Minibinder design against an Orobanchaceae 3-N-acetylglucosaminyltransferase family protein

The target was a 3-N-acetylglucosaminyltransferase family protein from Orobanchaceae, and the sequence used may be just one domain of it. The site comprised strand and loop residues near its C-terminus, part of another strand, and a stretch nearer the N-terminus. Every structure and binding outcome described here was predicted by computer, and none was measured.

Target sequence: MISMGQETSRTLCFIALFCFLNQGLCWAQTSLCSAKTFKIEEVETGKSEWKVDITNTCVCTSLELKLSCPDFNPLVKIDPSIISKYDDTHCLVNDGNPLHGGETFSFTYVGGFANFTLFDFWVACS

Starting binder, 66 residues: MNVAAMSAEELLALRVYVVSTYMSLKAEYKRLEREGASKEDLDYTKSLMDDRSALNRKIQAAFAAQ

The predicted pose of the binder on its target:
């Protein structure tokens, strides 16, 4: 009784996992690439030192990724091509270069906790 | 345009159109810059790009609400 249910359940789990791993095929026509498909992590790596990891979990490429960053005031100048404030409250990431599906863009800064949130981006599913 | 009332299918089509036209305008803006176009021509092209950016934000907000 137990073994037959386990094999069927394992088969269904593999099918579900395969679809998750191949989300590009499942999502290409409905596109669920939204703000919800990005992960932004900020981790303090030292006193007043932060690492930021921005992951695009969607299958589609994002372009011109922009963050809400009103509290981003680094104490040490950062190369503007990595991140730059283009107005008092918004930042451009990686000079607007593509962040492909599944990729992570990372940088570090010195200062207070910026509390980055996603503001805007373009979706390119080509 | 009332993007909040659009179906998911309509939103997908609109997003493709808006990103495509934005990229065309951006390429035109860069060409005008290289050719030394007037401030007026650059500002006009930029305003068209800004209109697309505003529409893109509405589209993305509509997707997030689904």
């Amino acid at each position: 009784m137990i073994s037959m249910g386990q094999e069927t359940s394992r088969t269904l789990c593999f099918i579900a996992l395969f679809c998750f791993l191949n989300q590009g095929l499942c999502w290409a026509q409905t596109s669920l690439c939204s703000a919800k498909t990005f992960k932004i992590e900020e981790v303090e790596t030292g006193k007043s030192e932060w690492k930021v990891d921005i992951t695009n979990t969607c299958v589609c490429t994002s372009l011109e990724l922009k963050l809400s960053c009103p509290d981003f005031n680094p104490l040490v100048k950062i190369d503007p091509s990595i991140i730059s404030k283009y107005d008092d409250t918004h930042c451009l990431v990686n000079d607007g270069n593509p962040l492909h599906g599944g990729e992570t863009f990372s940088f570090t800064y010195v200062g207070g906790f910026a509390n980055f949130t996603l503001f805007d981006f373009w979706v390119a599913c080509s | 345009m009332n993007v909040a009332a659009m179906s998911a299918e309509e939103l997908l089509a609109l997003r493709v159109y808006v990103v495509s036209t934005y990229m065309s305008l951006k390429a035109e803006y860069k060409r005008l810059e290289r050719e030394g176009a007037s401030k007026e021509d650059l500002d006009y092209t930029k305003s068209l790009m800004d209109d697309r950016s505003a529409l893109n934000r509405k589209i993305q907000a509509a997707f997030a609400a689904q």

The binder began with two helices set against the target's L63, E64 and F119 to V123, and also reached the region from T30 to K36. Each step was made on the best design so far, called the parent sequence, and compared with it.

The first step combined R15I, Q60Y and A64V. On helix 1, the binder's R15 had hydrogen-bonded to the backbone of target C33 and packed against V123. On helix 2, Q60 had rested on target F121, and the backbone of A64 had hydrogen-bonded to K36. The result was a large predicted loss, and the swaps were dropped. No reliable binding mode emerged. Isoleucine cannot replace arginine's side-chain hydrogen bond, and the other two swaps added bulk, but their effects could not be separated.

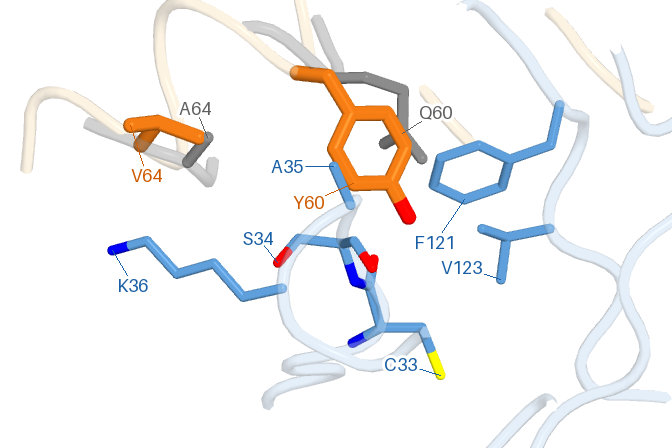
Q60Y and A64V laid onto the parent's pose near target K36 and F121, with old side chains gray, new ones orange and target residues blue. In every panel, a dashed line is a polar contact in that particular model; the text follows the consensus of the predictions, so the two can differ.

Next came S53G, at a helix 2 serine that only grazed target D120 and W122. The variant underperformed by a wide margin in silico and was set aside. It could not be placed on the target with confidence. Such faint contacts hardly explain this, but glycine makes helices more flexible and may have loosened the segment carrying the binder's N56 and R57.

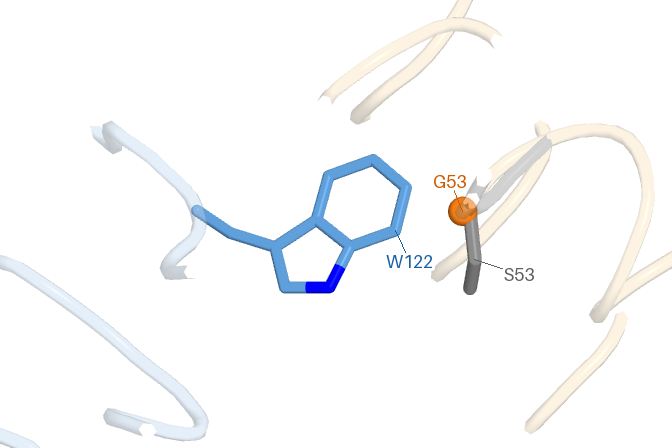
S53G laid onto the parent's pose beside target W122.

The swap N56M replaced an asparagine that hydrogen-bonded to target D120 and the backbone of F121 while packing against W122. This brought a predicted loss, so N56 stayed. Methionine still touched W122 but made neither hydrogen bond, and the binder shifted. Its E9 and L11 picked up target Q23 and W27, respectively, while R15 let go of C33 and both V18 and V19 left W122. Position 56 probably needed a polar group to fix the helix against the target's backbone.

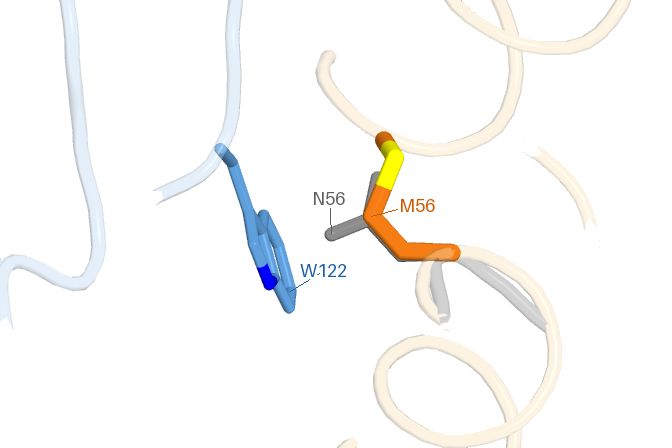
N56M beside target W122, with the old binder laid onto the new pose.

R15S, N56Y and R57Y were then tried together. Besides the contacts of R15 and N56 already described, the parent had R57 lying against target F119 and D120 and forming a salt bridge with the latter. The variant came out about level in silico, and the parent sequence was retained. S15 had no lasting contact, Y56 packed on W122 and hydrogen-bonded to the V123 backbone, and Y57 hydrogen-bonded to D120 and W122. In a shifted pose, the binder's K26 and K30 reached target D95 and S53 settled on W122, while V18, V19 and Q60 lost their packing. Tyrosine offers both a ring and a hydroxyl, so the new contacts may have offset the old ones.

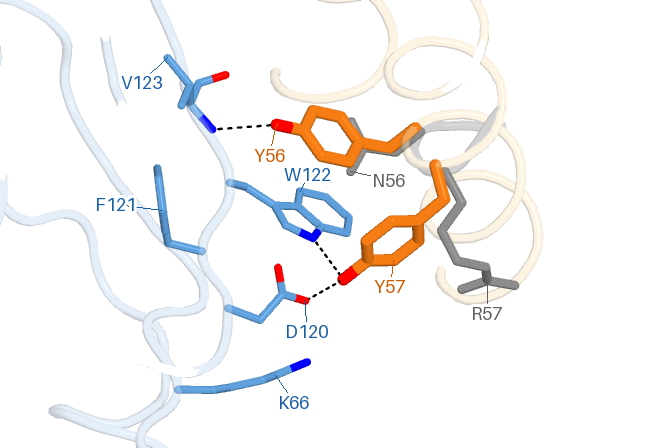
N56Y and R57Y near target D120, F121, W122 and V123, with the old binder laid onto the new pose.

The following step, L12Q, changed a helix 1 leucine that packed against target T30 and S31. It outperformed the parent in silico, and the variant became the new parent sequence. Q12 only brushed T30 and C125, while on the other helix Q60 gained a hydrogen bond to the backbone of target F121. A polar side chain may have suited this edge of the site better than leucine, or allowed the binder to seat more closely at F121.

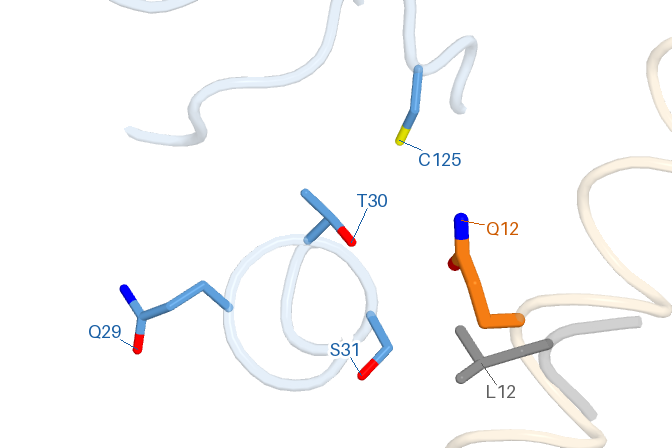
L12Q among target Q29, T30, S31 and C125.

F63M altered a phenylalanine near the end of helix 2 that leaned on target S31. A large predicted loss followed, and the swap was discarded. Methionine made only glancing contact with S31, and the binder moved. The broad, rigid ring may have braced this end of the binder in a way that a flexible chain could not.

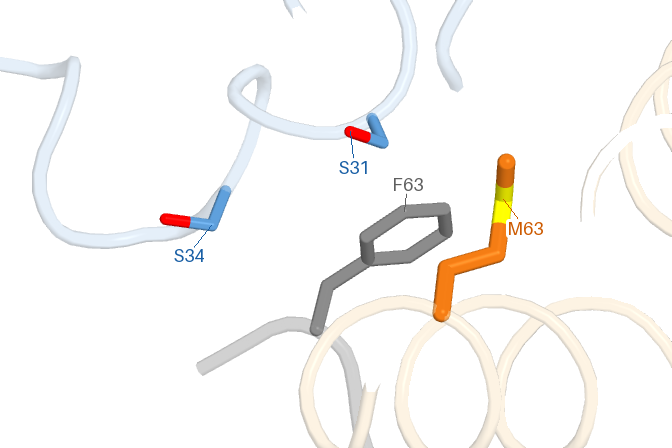
F63M near target S31 and S34.

With R52K, the step concerned a helix 2 arginine at the fringe of target W122. The prediction was essentially unchanged, and arginine was kept. Lysine touched W122 just as lightly, which suggested that either long, positively charged side chain would serve.

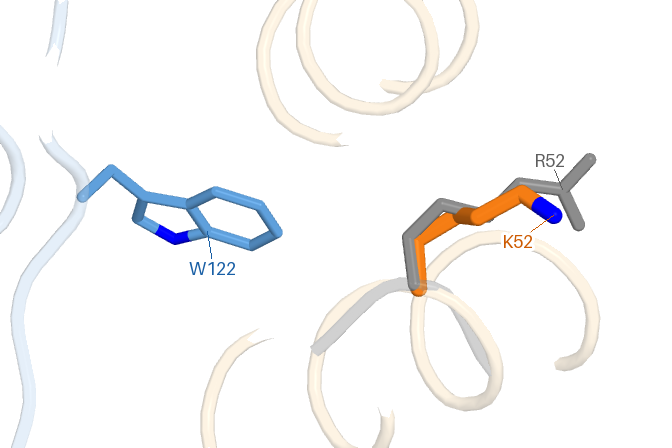
R52K beside target W122.

Another step joined E9Q, Q12E and F63L. The binder's E9 had packed against target W27, Q12 had skimmed T30 and C125, and F63 had rested on S31. This variant badly underperformed in silico and was not kept. Its position on the target was uncertain. Losing the ring at 63 was a plausible cause, given F63M, although moving a negative charge from position 9 to 12 could also have mattered.

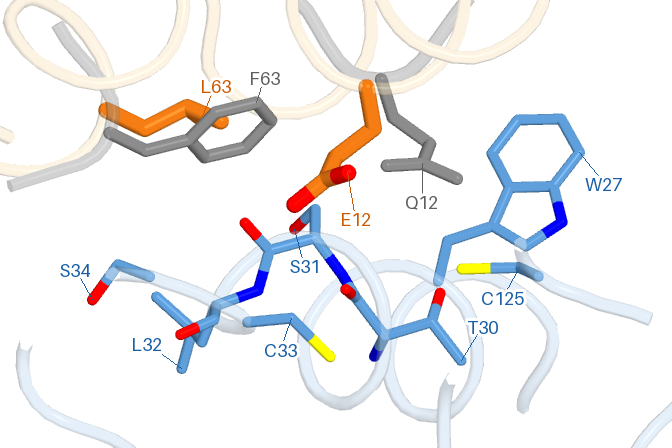
Q12E and F63L laid onto the parent's pose near target W27, T30 to S34 and C125.

R15W, Y22M and R57E came next. In this parent, R15 hydrogen-bonded to the backbones of target T30 and C33 and packed on V123. Y22 hydrogen-bonded to E64 and lay against both E64 and W122, and R57 paired with D120. The predicted loss was large, leaving the parent in place. No convincing complex formed. Methionine lacked the hydroxyl for E64, tryptophan was a bulky substitute for arginine, and glutamate would face the like-charged D120, so any of them could have contributed.

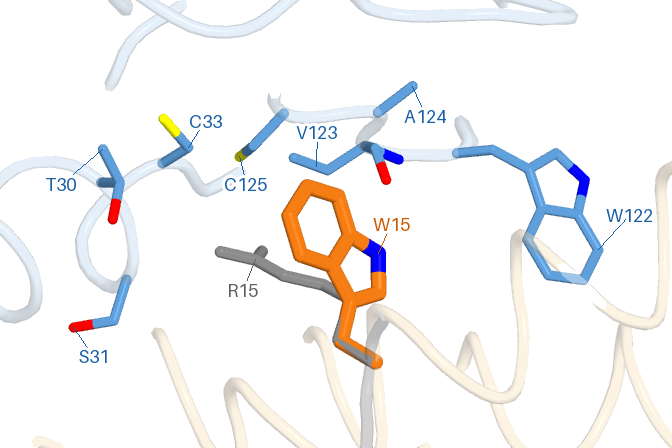
R15W laid onto the parent's pose near target T30, C33, V123 and C125.

The set A8N, Q12A and K26L lay entirely on helix 1. A8 had just reached target S31, Q12 had light contact with T30 and C125, and K26 had formed a salt bridge with E64. In silico the variant fell far short of the parent, and it was dropped. It had no dependable pose. Removing the positive charge opposite E64 was a likely factor, though K26L was never tested alone.

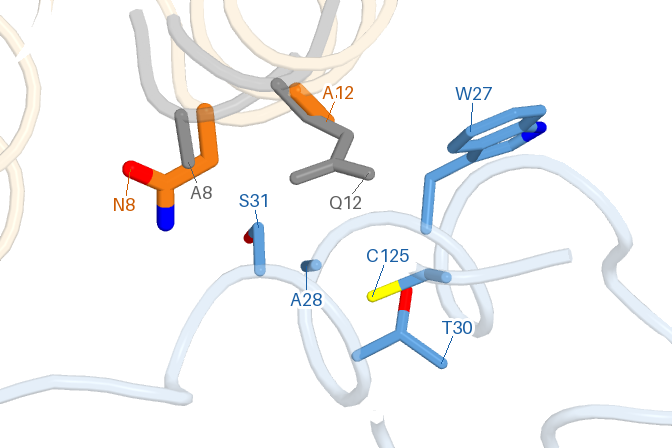
Q12A and A8N near target W27, A28, T30, S31 and C125.

E9D, Q12A and R52K changed the binder residues that packed on target W27, brushed T30 and C125, and grazed W122, respectively. Together they gave a predicted loss and were not carried forward. Neither D9 nor A12 held a steady contact, while K52 still grazed W122. Since R52K alone had been neutral, the shorter side chains at 9 and 12 were the likelier cause.

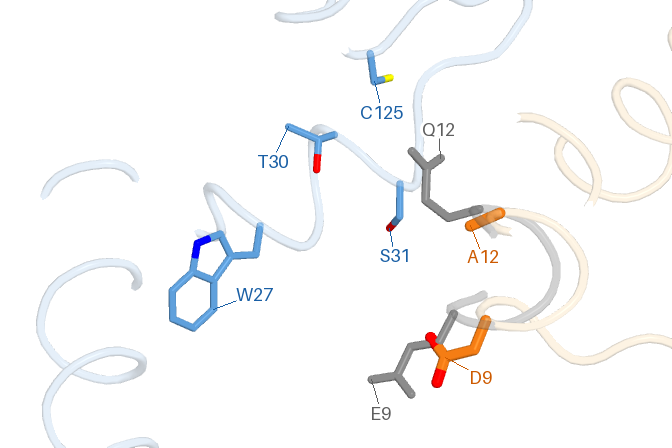
Q12A and E9D near target W27, T30, S31 and C125.

R52F put an aromatic ring in place of the arginine at the edge of target W122. The variant underperformed in silico, so R52 remained. Phenylalanine made no more than the same faint contact, leaving the result unexplained at the interface. Because lysine had been tolerated, the position may have preferred a charged, water-compatible side chain.

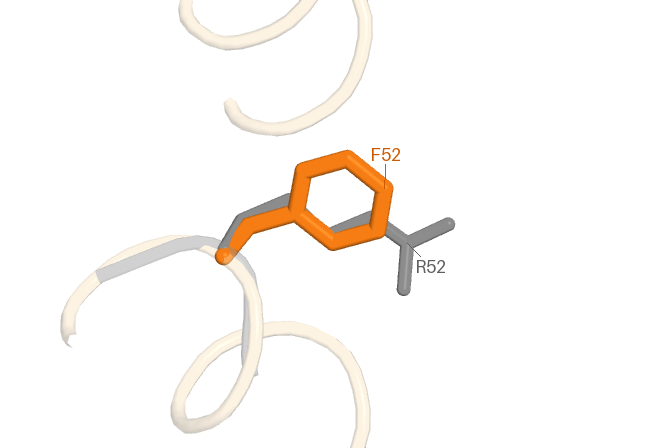
R52F with the old binder laid onto the new pose and no target residue near enough to draw.

F63Q exchanged the ring resting on target S31 for a polar amide. It produced a large predicted loss and was dropped. The binder no longer had a well-defined placement. With both methionine and glutamine faring poorly, the shape and bulk of phenylalanine seemed to matter more than hydrophobicity alone.

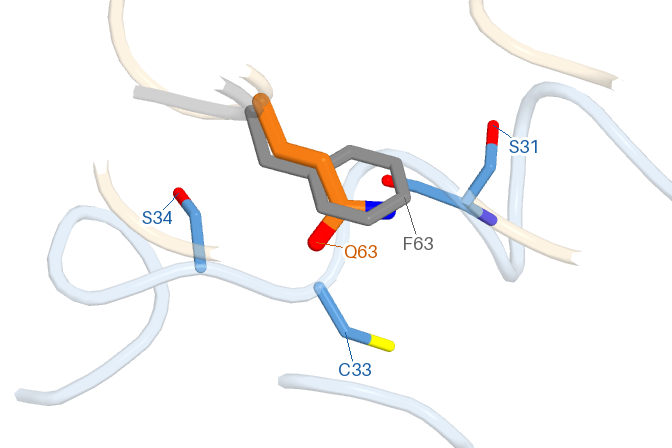
F63Q laid onto the parent's pose near target S31, C33 and S34.

E9Y, K26Y and R52F replaced charged binder residues that had packed on target W27, formed a salt bridge with E64, and skirted W122, respectively. The combination underperformed heavily in silico, and the parent stood. No trustworthy pose was found. R52F had already been unfavorable alone, and giving up the salt bridge to E64 may have added to the cost.

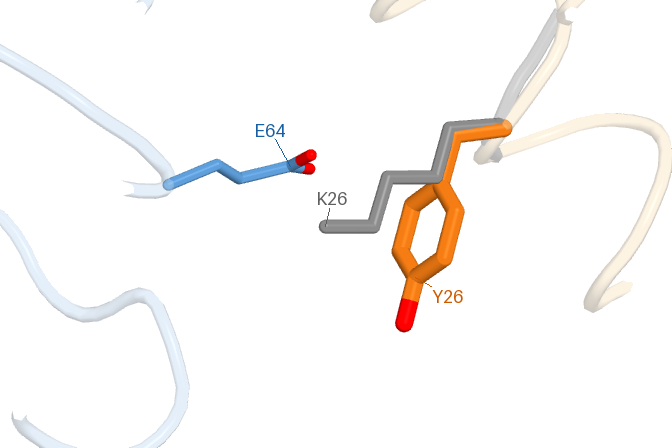
K26Y laid onto the parent's pose beside target E64.

D41A changed a helix 2 aspartate with no steady target contact. There was no appreciable predicted gain or loss, and the swap was not adopted at this step. Alanine also stayed clear of the target, consistent with a position outside the interface.

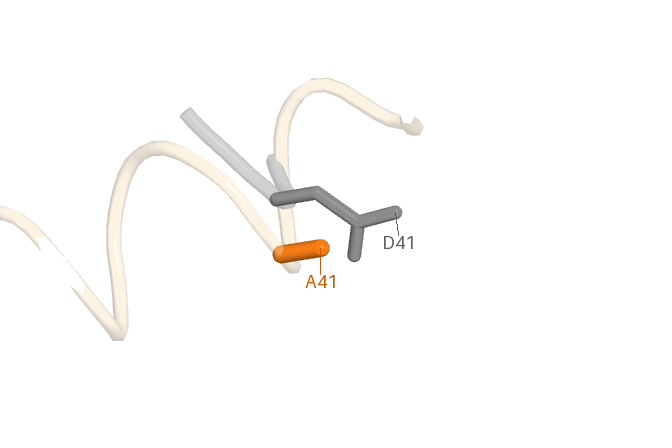
D41A, with no target residue near enough to draw.

M1L, D41A and Q60N were then combined. Neither M1, in the binder's N-terminal loop, nor D41 had a lasting target contact, whereas Q60 packed on target F121 and hydrogen-bonded to its backbone. The step gave a large predicted gain, and all three swaps entered the parent sequence. L1 and A41 remained off the target. N60 preserved the F121 contacts and added a hydrogen bond to D120, although R15 lost its bond to the T30 backbone. The shorter amide may have fitted better between D120 and F121. D41A alone had been neutral, so Q60N was the most plausible contributor, but it was not separated from M1L.

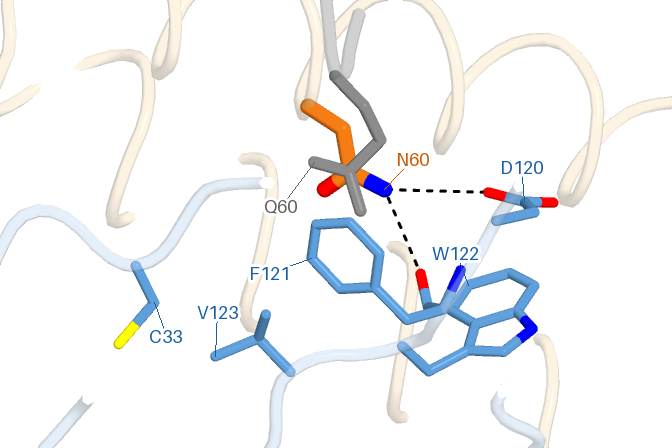
Q60N near target C33, D120, F121, W122 and V123.

That variant was the best overall. Carrying M1L, L12Q, D41A and Q60N, it far outperformed the starting design in silico and had a confidently modelled interface.

Final binder: LNVAAMSAEELQALRVYVVSTYMSLKAEYKRLEREGASKEALDYTKSLMDDRSALNRKINAAFAAQ

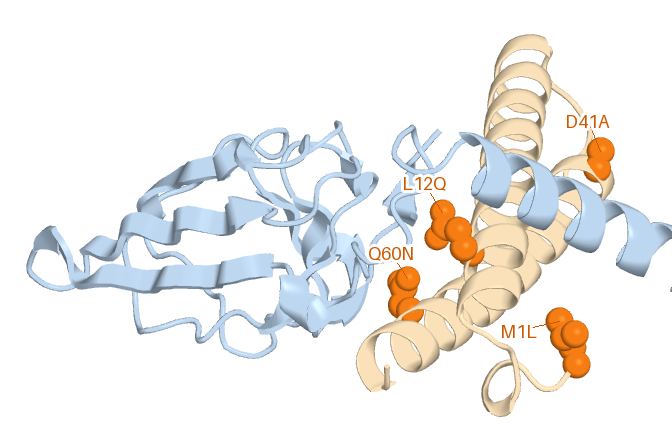
The whole final complex, with the target pale blue, the binder pale orange and side chains that differ from the start shown as orange spheres.

The predictions favored a binder that covered target W122 with V18, V19, Y22 and N56, and set M23 against target L63. Around this packing they favored polar partners: asparagines at 56 and 60 for the F121 backbone, N60 and the positive R57 for D120, Y22 and the positive K26 for E64, and R15 for the C33 backbone. Several of these were changed only in groups or not at all, and tyrosines at 56 and 57 with serine at 15 offered an alternative that roughly matched its parent. At the edges, the preferences were glutamine at 12, arginine or lysine at 52, and phenylalanine at 63, which finally packed on target L32 along with Q66, while the A64 backbone held K36. The predictions argued against glycine at 53, methionine at 56, phenylalanine at 52 and losing the ring at 63, and less directly against removing the positive charge facing E64 or placing an acid opposite D120.